# Nanobody substitutions against a Proteiniphilum monooxygenase

A lysine sits amid the helical part of this binding site, flanked by glutamines and one turn from an exposed leucine. Alongside runs a strand whose backbone is open for pairing. The target is the antibiotic biosynthesis monooxygenase of Proteiniphilum sp. X52, and the binder is a 123-residue nanobody. All structures and binding changes here are computed, not measured.

Target sequence: MAEIEVHSEQLEAYLAAAKEIQQKSLAEEPGVLCLFATQMKEDNNSFRILEIYASQEAYQHHIQTAHFQKYKQGTLHMVKSLKLQDLTPLDRETMKSIFKRMK

Starting nanobody: QVQLQESGGGLVQAGDSLRLSCAASGRISSTDEMGWFRQAPGKEREFVAASPYPDYGLDSVKGRFTISRNNAKNTVYLQMNSLKPEDTAVYYCVAEGVLHEPSKGRRIYEYYWGQGTQVTVSS

Structure prediction before any mutation:
Amino acid sequence: MAEIEVHSEQLEAYLAAAKEIQQKSLAEEPGVLCLFATQMKEDNNSFRILEIYASQEAYQHHIQTAHFQKYKQGTLHMVKSLKLQDLTPLDRETMKSIFKRMK
Amino acid sequence: QVQLQESGGGLVQAGDSLRLSCAASGRISSTDEMGWFRQAPGKEREFVAASPYPDYGLDSVKGRFTISRNNAKNTVYLQMNSLKPEDTAVYYCVAEGVLHEPSKGRRIYEYYWGQGTQVTVSS
Repeated sequence: MAEIEVHSEQLEAYLAAAKEIQQKSLAEEPGVLCLFATQMKEDNNSFRILEIYASQEAYQHHIQTAHFQKYKQGTLHMVKSLKLQDLTPLDRETMKSIFKRMK
Repeated sequence: QVQLQESGGGLVQAGDSLRLSCAASGRISSTDEMGWFRQAPGKEREFVAASPYPDYGLDSVKGRFTISRNNAKNTVYLQMNSLKPEDTAVYYCVAEGVLHEPSKGRRIYEYYWGQGTQVTVSS
């Protein structure tokens, strides 16, 4: 899980950059299984992103791609804080079904 | 804490070269990113280049500017060749430090900025 806060004057630019990295990552990297980005209701400058990778190796590949590095370096001045929290999935079988119901 | 000190700026003529240096004091790992941004008067701060991933720098300086790093000295360099008047800006060093909290499975990222060094390119 990524927890991100951005400077308020950079919010629009950050949203555009975040959309681009998500689209490219899912299109080009089969090892990126989920990038589910959310914005906090009480603070528009704060985000929670659930990230799921096929393996640790898939994660290491992701952070070395051209599109990730463009995003990281291009947004570095926009980010006020970043935390990465490791999580354990509880029910991998149910996860396969969750997105089948989205149209 | 990390402190960044830029040096090597100055007044030069178009076509000249400059080498900027940024030394980090404190704990920065060789895998943590260090890089350069610049800000011209009346413009927004823009990314120039970063190490360890140098290939994603600003298009208008590609082939002219080269980033390098000496990990033993915790120092990043920006070699600026074939300087143009449009390269006139304050150049800022940036570093991204990572605080590991392994008992919580957490990484906290901290961002450090230098005071800047002026580069002025006269025509």

Numbering is sequential along each chain and follows no antibody scheme. Substitutions are always in the binder, and each round is compared with the parent, the best design so far.

At the start, CDR3 pairs with target strand residues L82 to D86, and its E96 forms a salt bridge with the lysine, target K72. CDR2 rests on target A66 and Q69, while framework aromatics cover target Q73, L76 and H77.

## The loops around the helical face

Round 1 is P52→N, in CDR2: probably a better binder, by prediction. Neither residue holds a steady contact with the target, so contacts do not explain the gain, though losing proline may relax the loop. N52 is carried forward.

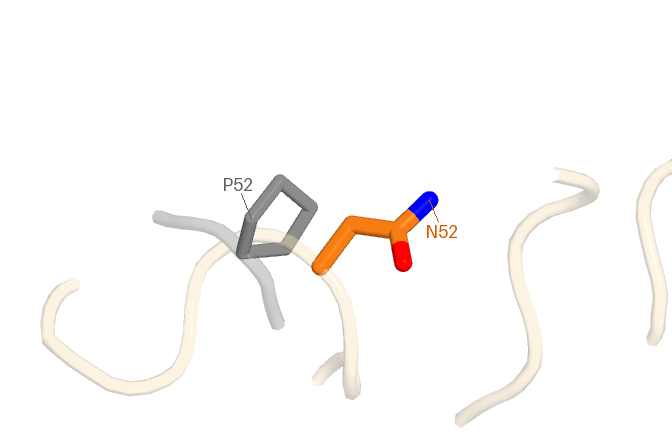
P52→N, with the old side chain gray and the new one orange; target residues, blue in close-ups, are too distant to draw here. The close-ups each come from a single predicted structure, whose polar contacts are dashed; some don't hold up in repeat predictions, and the text doesn't count them.

Swapped into the parent in round 2, Y56→F + E96→W + R106→E severely impairs predicted binding. In the parent, these positions respectively lie against target A66 and Q69, pair with target K72, and meet target K83 and Q85. The variant cannot be placed reliably on the target. Losing the salt bridge is a plausible cause, but no substitution is isolated.

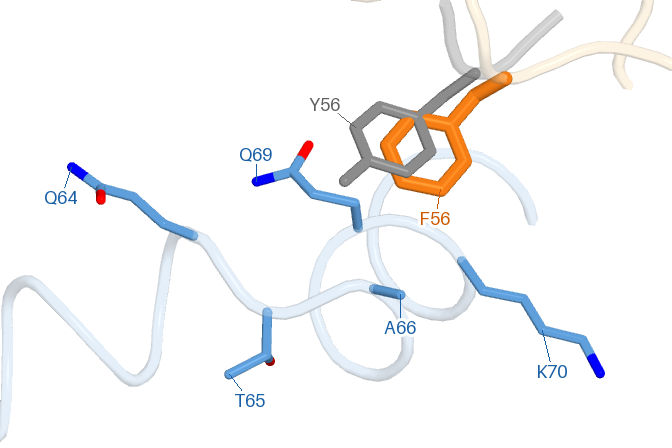
Y56→F beside target Q64, T65, A66, Q69 and K70.

Put simply, round 3's E33→R + Y111→F is expected to make the nanobody stick less tightly. In CDR1, E33 only grazes target Q73, whereas arginine lies against target K72, where like charges may repel. Binder F111 keeps target L76 and V79 but loses K80 and S81. Either change could contribute.

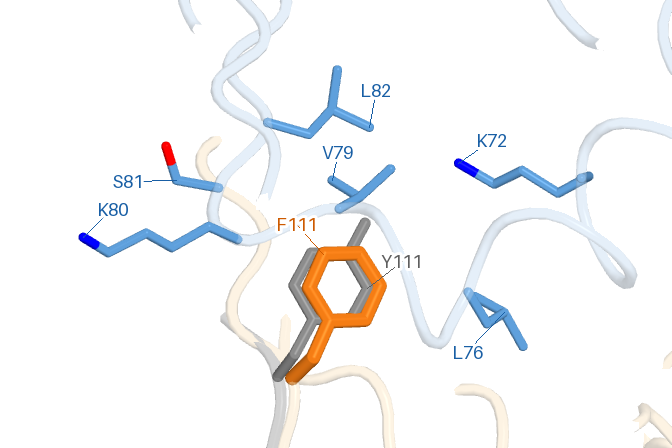
Y111→F among target K72, L76 and V79 to L82.

Due to Y53→E in round 4, the modelled interaction is undermined. The CDR2 tyrosine rests on target Q69, which glutamate scarcely reaches. A broad ring probably covers the glutamine better than a flexible, charged side chain can.

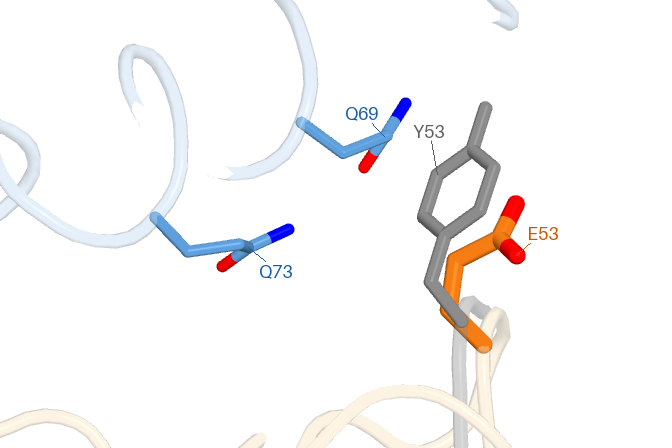
Y53→E near target Q69 and Q73.

If round 5's Y56→F + Y109→F goes ahead, the parent is predicted to be outperformed. Binder F56 stays on target A66 and Q69. Binder F109 keeps its backbone hydrogen bond with target L82 and its packing against target L82 and L84, while framework W113 picks up contact with target L76. Shedding a hydroxyl may suit the leucines, though the credit cannot be divided. Both substitutions join the parent.

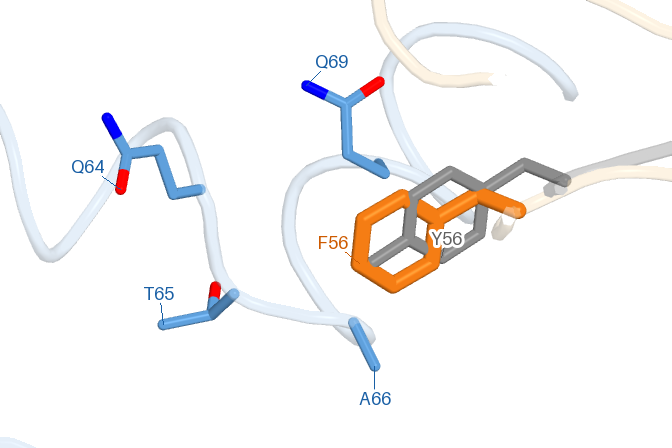
Y56→F with target Q64, T65, A66 and Q69.

## CDR3, the strand and the adjoining helical surface

Versus the parent, E33→S + K104→R + Y111→T binds about equally well in the round 6 prediction. Binder S33 has no steady partner, and R104 preserves a backbone hydrogen bond to target Q85. The parent's Y111 hydrogen-bonds to target K72 and covers L76, V79 and L82, of which threonine reaches only L76. Framework R45 and W113 also lose target H77 and L76, respectively.

CDR2 may compensate, since its Y53 gains a hydrogen bond to target Q69 and its F56 reaches target K70 and Q73. The parent stays.

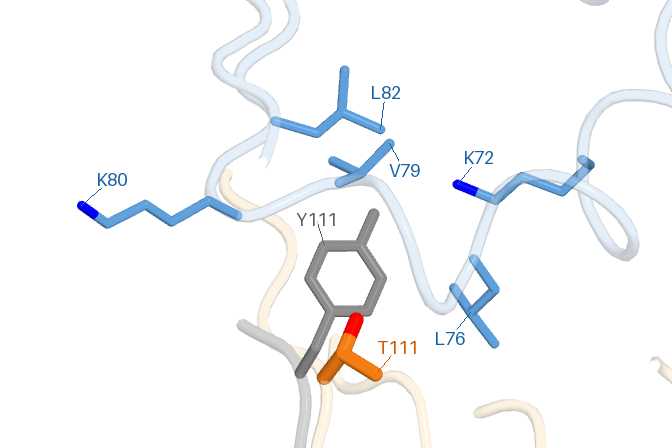
Y111→T among target K72, L76, V79, K80 and L82.

Round 7 is R106→L + I108→E: probably a neutral change for computed binding. Leucine lies against target Q85 as arginine does. Glutamate gives up isoleucine's packing on target K83 and forms no salt bridge with it, and binder W113 loses target L76. These two CDR3 positions appear tolerant, but neither substitution is kept.

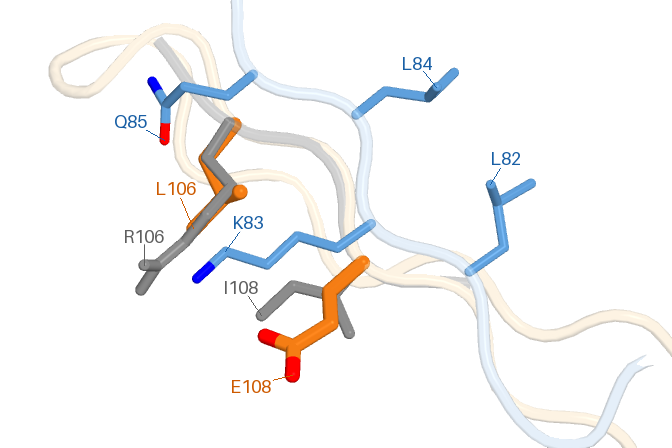
R106→L + I108→E along target L82 to Q85.

Swapped into the parent in round 8, F56→Y + V94→L leaves predicted binding about the same. The restored tyrosine keeps target Q69 but loses A66. Binder L94 meets target L76 as valine does, while binder Y111 and W113 lose that contact, so the extra bulk may merely redistribute packing. The parent stays.

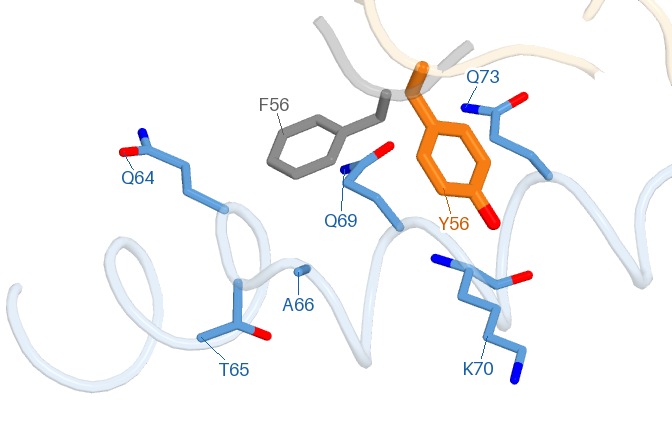
F56→Y beside target Q64 to A66, Q69, K70 and Q73.

Put simply, round 9's G105→A + R107→M + Y111→F is predicted to make the nanobody stick far less tightly. In the parent, G105 makes backbone hydrogen bonds to target Q85 and D86, R107 bonds to target Y59 and L84, and Y111 bonds to target K72. Methionine and phenylalanine lack the polar groups that reach target Y59 and K72, which may matter. With no dependable placement for the variant, the cause stays open.

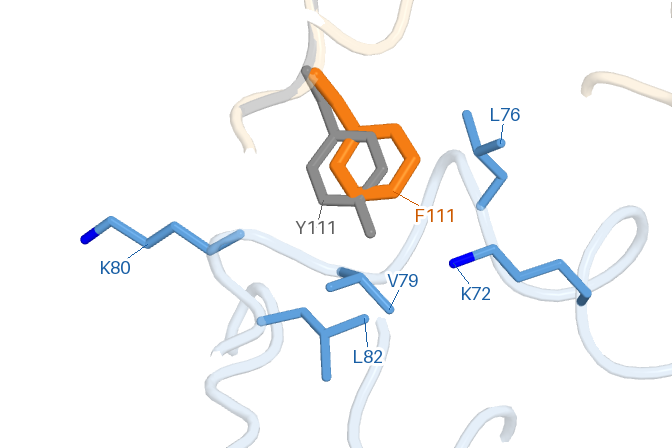
Y111→F laid onto the parent's pose, with target K72, L76, V79, K80 and L82.

Due to A50→Q + R107→I in round 10, the computed interaction weakens. Binder Q50 adds hydrogen bonds to target Q69 and Q73. Binder I107 retains the backbone pairing with target L84, but loses both the packing there and the hydrogen bond to target Y59. Arginine's long reach and polar tip may be worth more than the new bonds, although Q50 could carry its own cost.

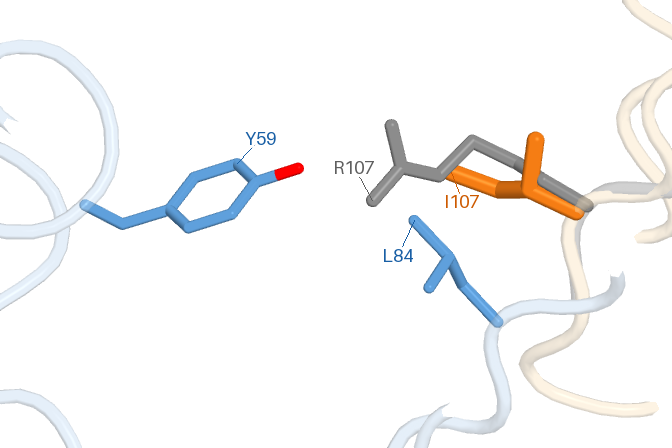
R107→I with target Y59 and L84.

If round 11's E33→Y + Y53→F + G105→I goes ahead, the parent is expected to remain the better binder. Binder Y33 hydrogen-bonds to target Q73 and reaches target L76, and binder F53 stays on target Q69. Binder I105 keeps glycine's backbone bonds and adds packing against target D86. These contacts do not explain the loss, though a branched hydrophobic residue may strain the loop or sit poorly beside aspartate.

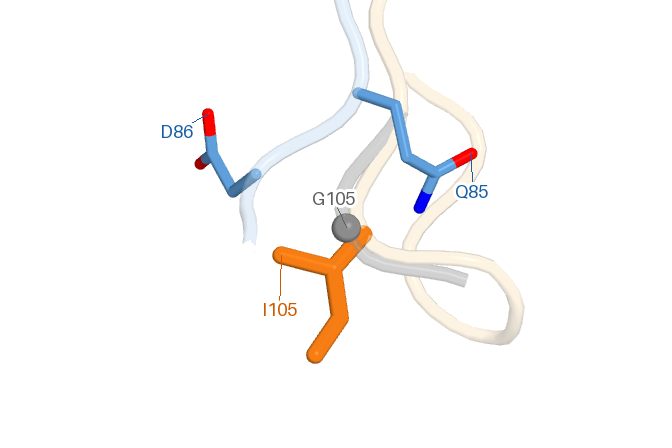
G105→I beside target Q85 and D86.

Versus the parent, Y53→F + F56→Y + F109→I binds worse in the round 12 prediction. Both CDR2 rings still meet target Q69, although binder Y56 loses target A66, as in the neutral round 8. Binder I109 retains phenylalanine's partners, target L82 and L84. A ring may fit between those leucines better, but Y53→F, also present in round 11, is another suspect.

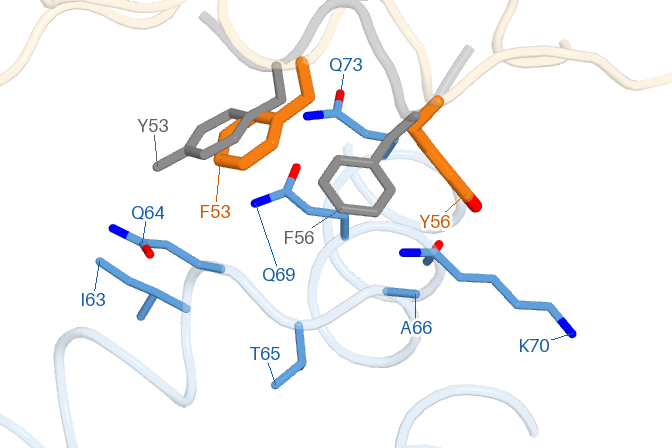
Y53→F + F56→Y near target I63 to A66, Q69, K70 and Q73.

## The base and tip of CDR3

Round 13 is E96→K + R106→T: probably a far worse binder, by prediction. The parent's E96 pairs with target K72 and its R106 rests on target Q85, but the variant has no trustworthy bound arrangement. Because position 106 accepts leucine in round 7, the likelier cause is turning the salt bridge into a meeting of two lysines.

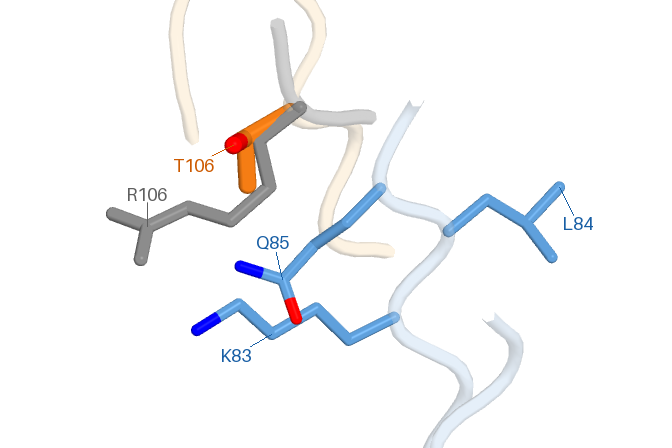
R106→T beside target K83, L84 and Q85.

Swapped into the parent in round 14, A50→N + E96→W impairs modelled binding. Binder N50 adds a hydrogen bond to target Q73. Tryptophan trades the salt bridge for packing against target K72 and L76, and binder E33 pairs with the lysine instead. Apparently these additions do not replace the original charge pair.

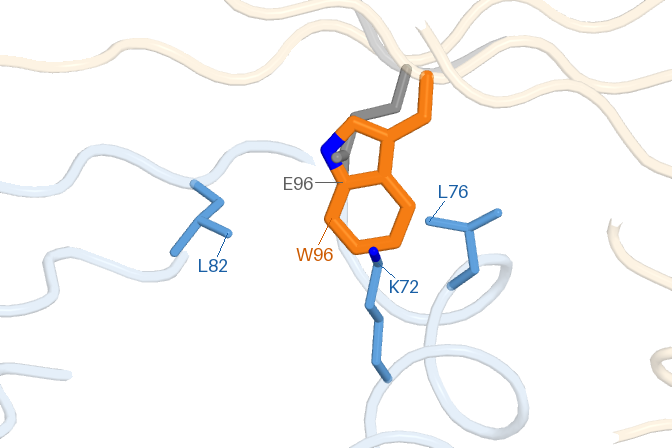
E96→W among target K72, L76 and L82.

Put simply, round 15's E96→S is expected to loosen the nanobody's hold. Short, uncharged serine loses the salt bridge to target K72 and finds no steady replacement. This lone substitution is the clearest evidence that the glutamate matters.

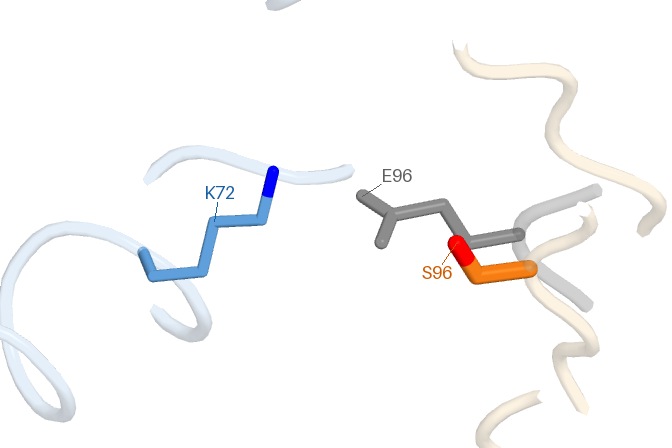
E96→S opposite target K72.

Due to E33→D + V94→S + G105→S in round 16, the predicted interaction is reinforced. Binder D33 grazes target Q73 as glutamate does, binder S94 largely withdraws from target L76, and binder S105 preserves the backbone bonds to target Q85 and D86. Framework F37 shifts from target H77 to Q73. The contacts offer no clear explanation, though the nanobody may settle slightly differently. All three substitutions are kept.

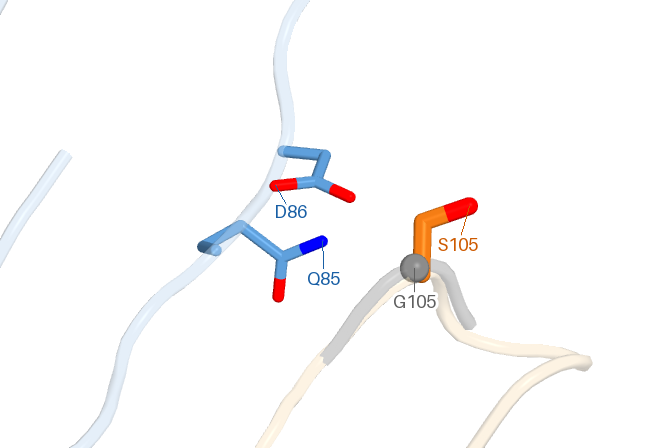
G105→S beside target Q85 and D86.

## The whole interface

The best design carries E33→D + P52→N + Y56→F + V94→S + G105→S + Y109→F. It has a confidently modelled interface and is predicted to bind far better than the starting nanobody.

Final nanobody: QVQLQESGGGLVQAGDSLRLSCAASGRISSTDDMGWFRQAPGKEREFVAASNYPDFGLDSVKGRFTISRNNAKNTVYLQMNSLKPEDTAVYYCSAEGVLHEPSKSRRIFEYYWGQGTQVTVSS

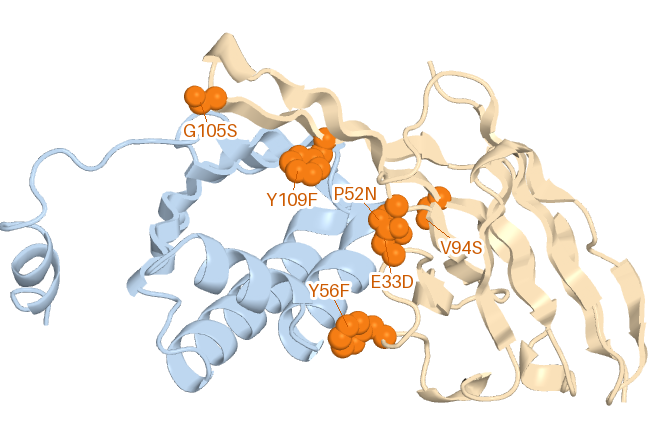
The final complex, with the target pale blue, the binder pale orange and side chains that differ from the start as orange spheres.

The predictions most clearly favor glutamate at binder position 96, opposite target K72. They also favor a CDR3 backbone bonded to target L82 and L84 to D86 through binder positions 104, 105, 107 and 109. The preferred designs have glycine or serine at 105, arginine at 107 reaching target Y59, and phenylalanine at 109 against the strand's leucines. Binder positions 104, 106 and 108 appear more permissive.

On the helical face, the favored designs place binder Y53 and F56 around target Q69, and binder F37, Y111 and W113 around target L76. Binder N52 is preferred to proline despite having no steady contact.

The predictions argue against removing or reversing the binder's charge at 96, and against glutamate at 53. Arginine at 33, isoleucine at 105 or 109, and hydrophobic replacements at 107 are also suspect, though they appear only in combinations. Added hydrogen bonds to the target's helical glutamines are no guarantee of better predicted binding.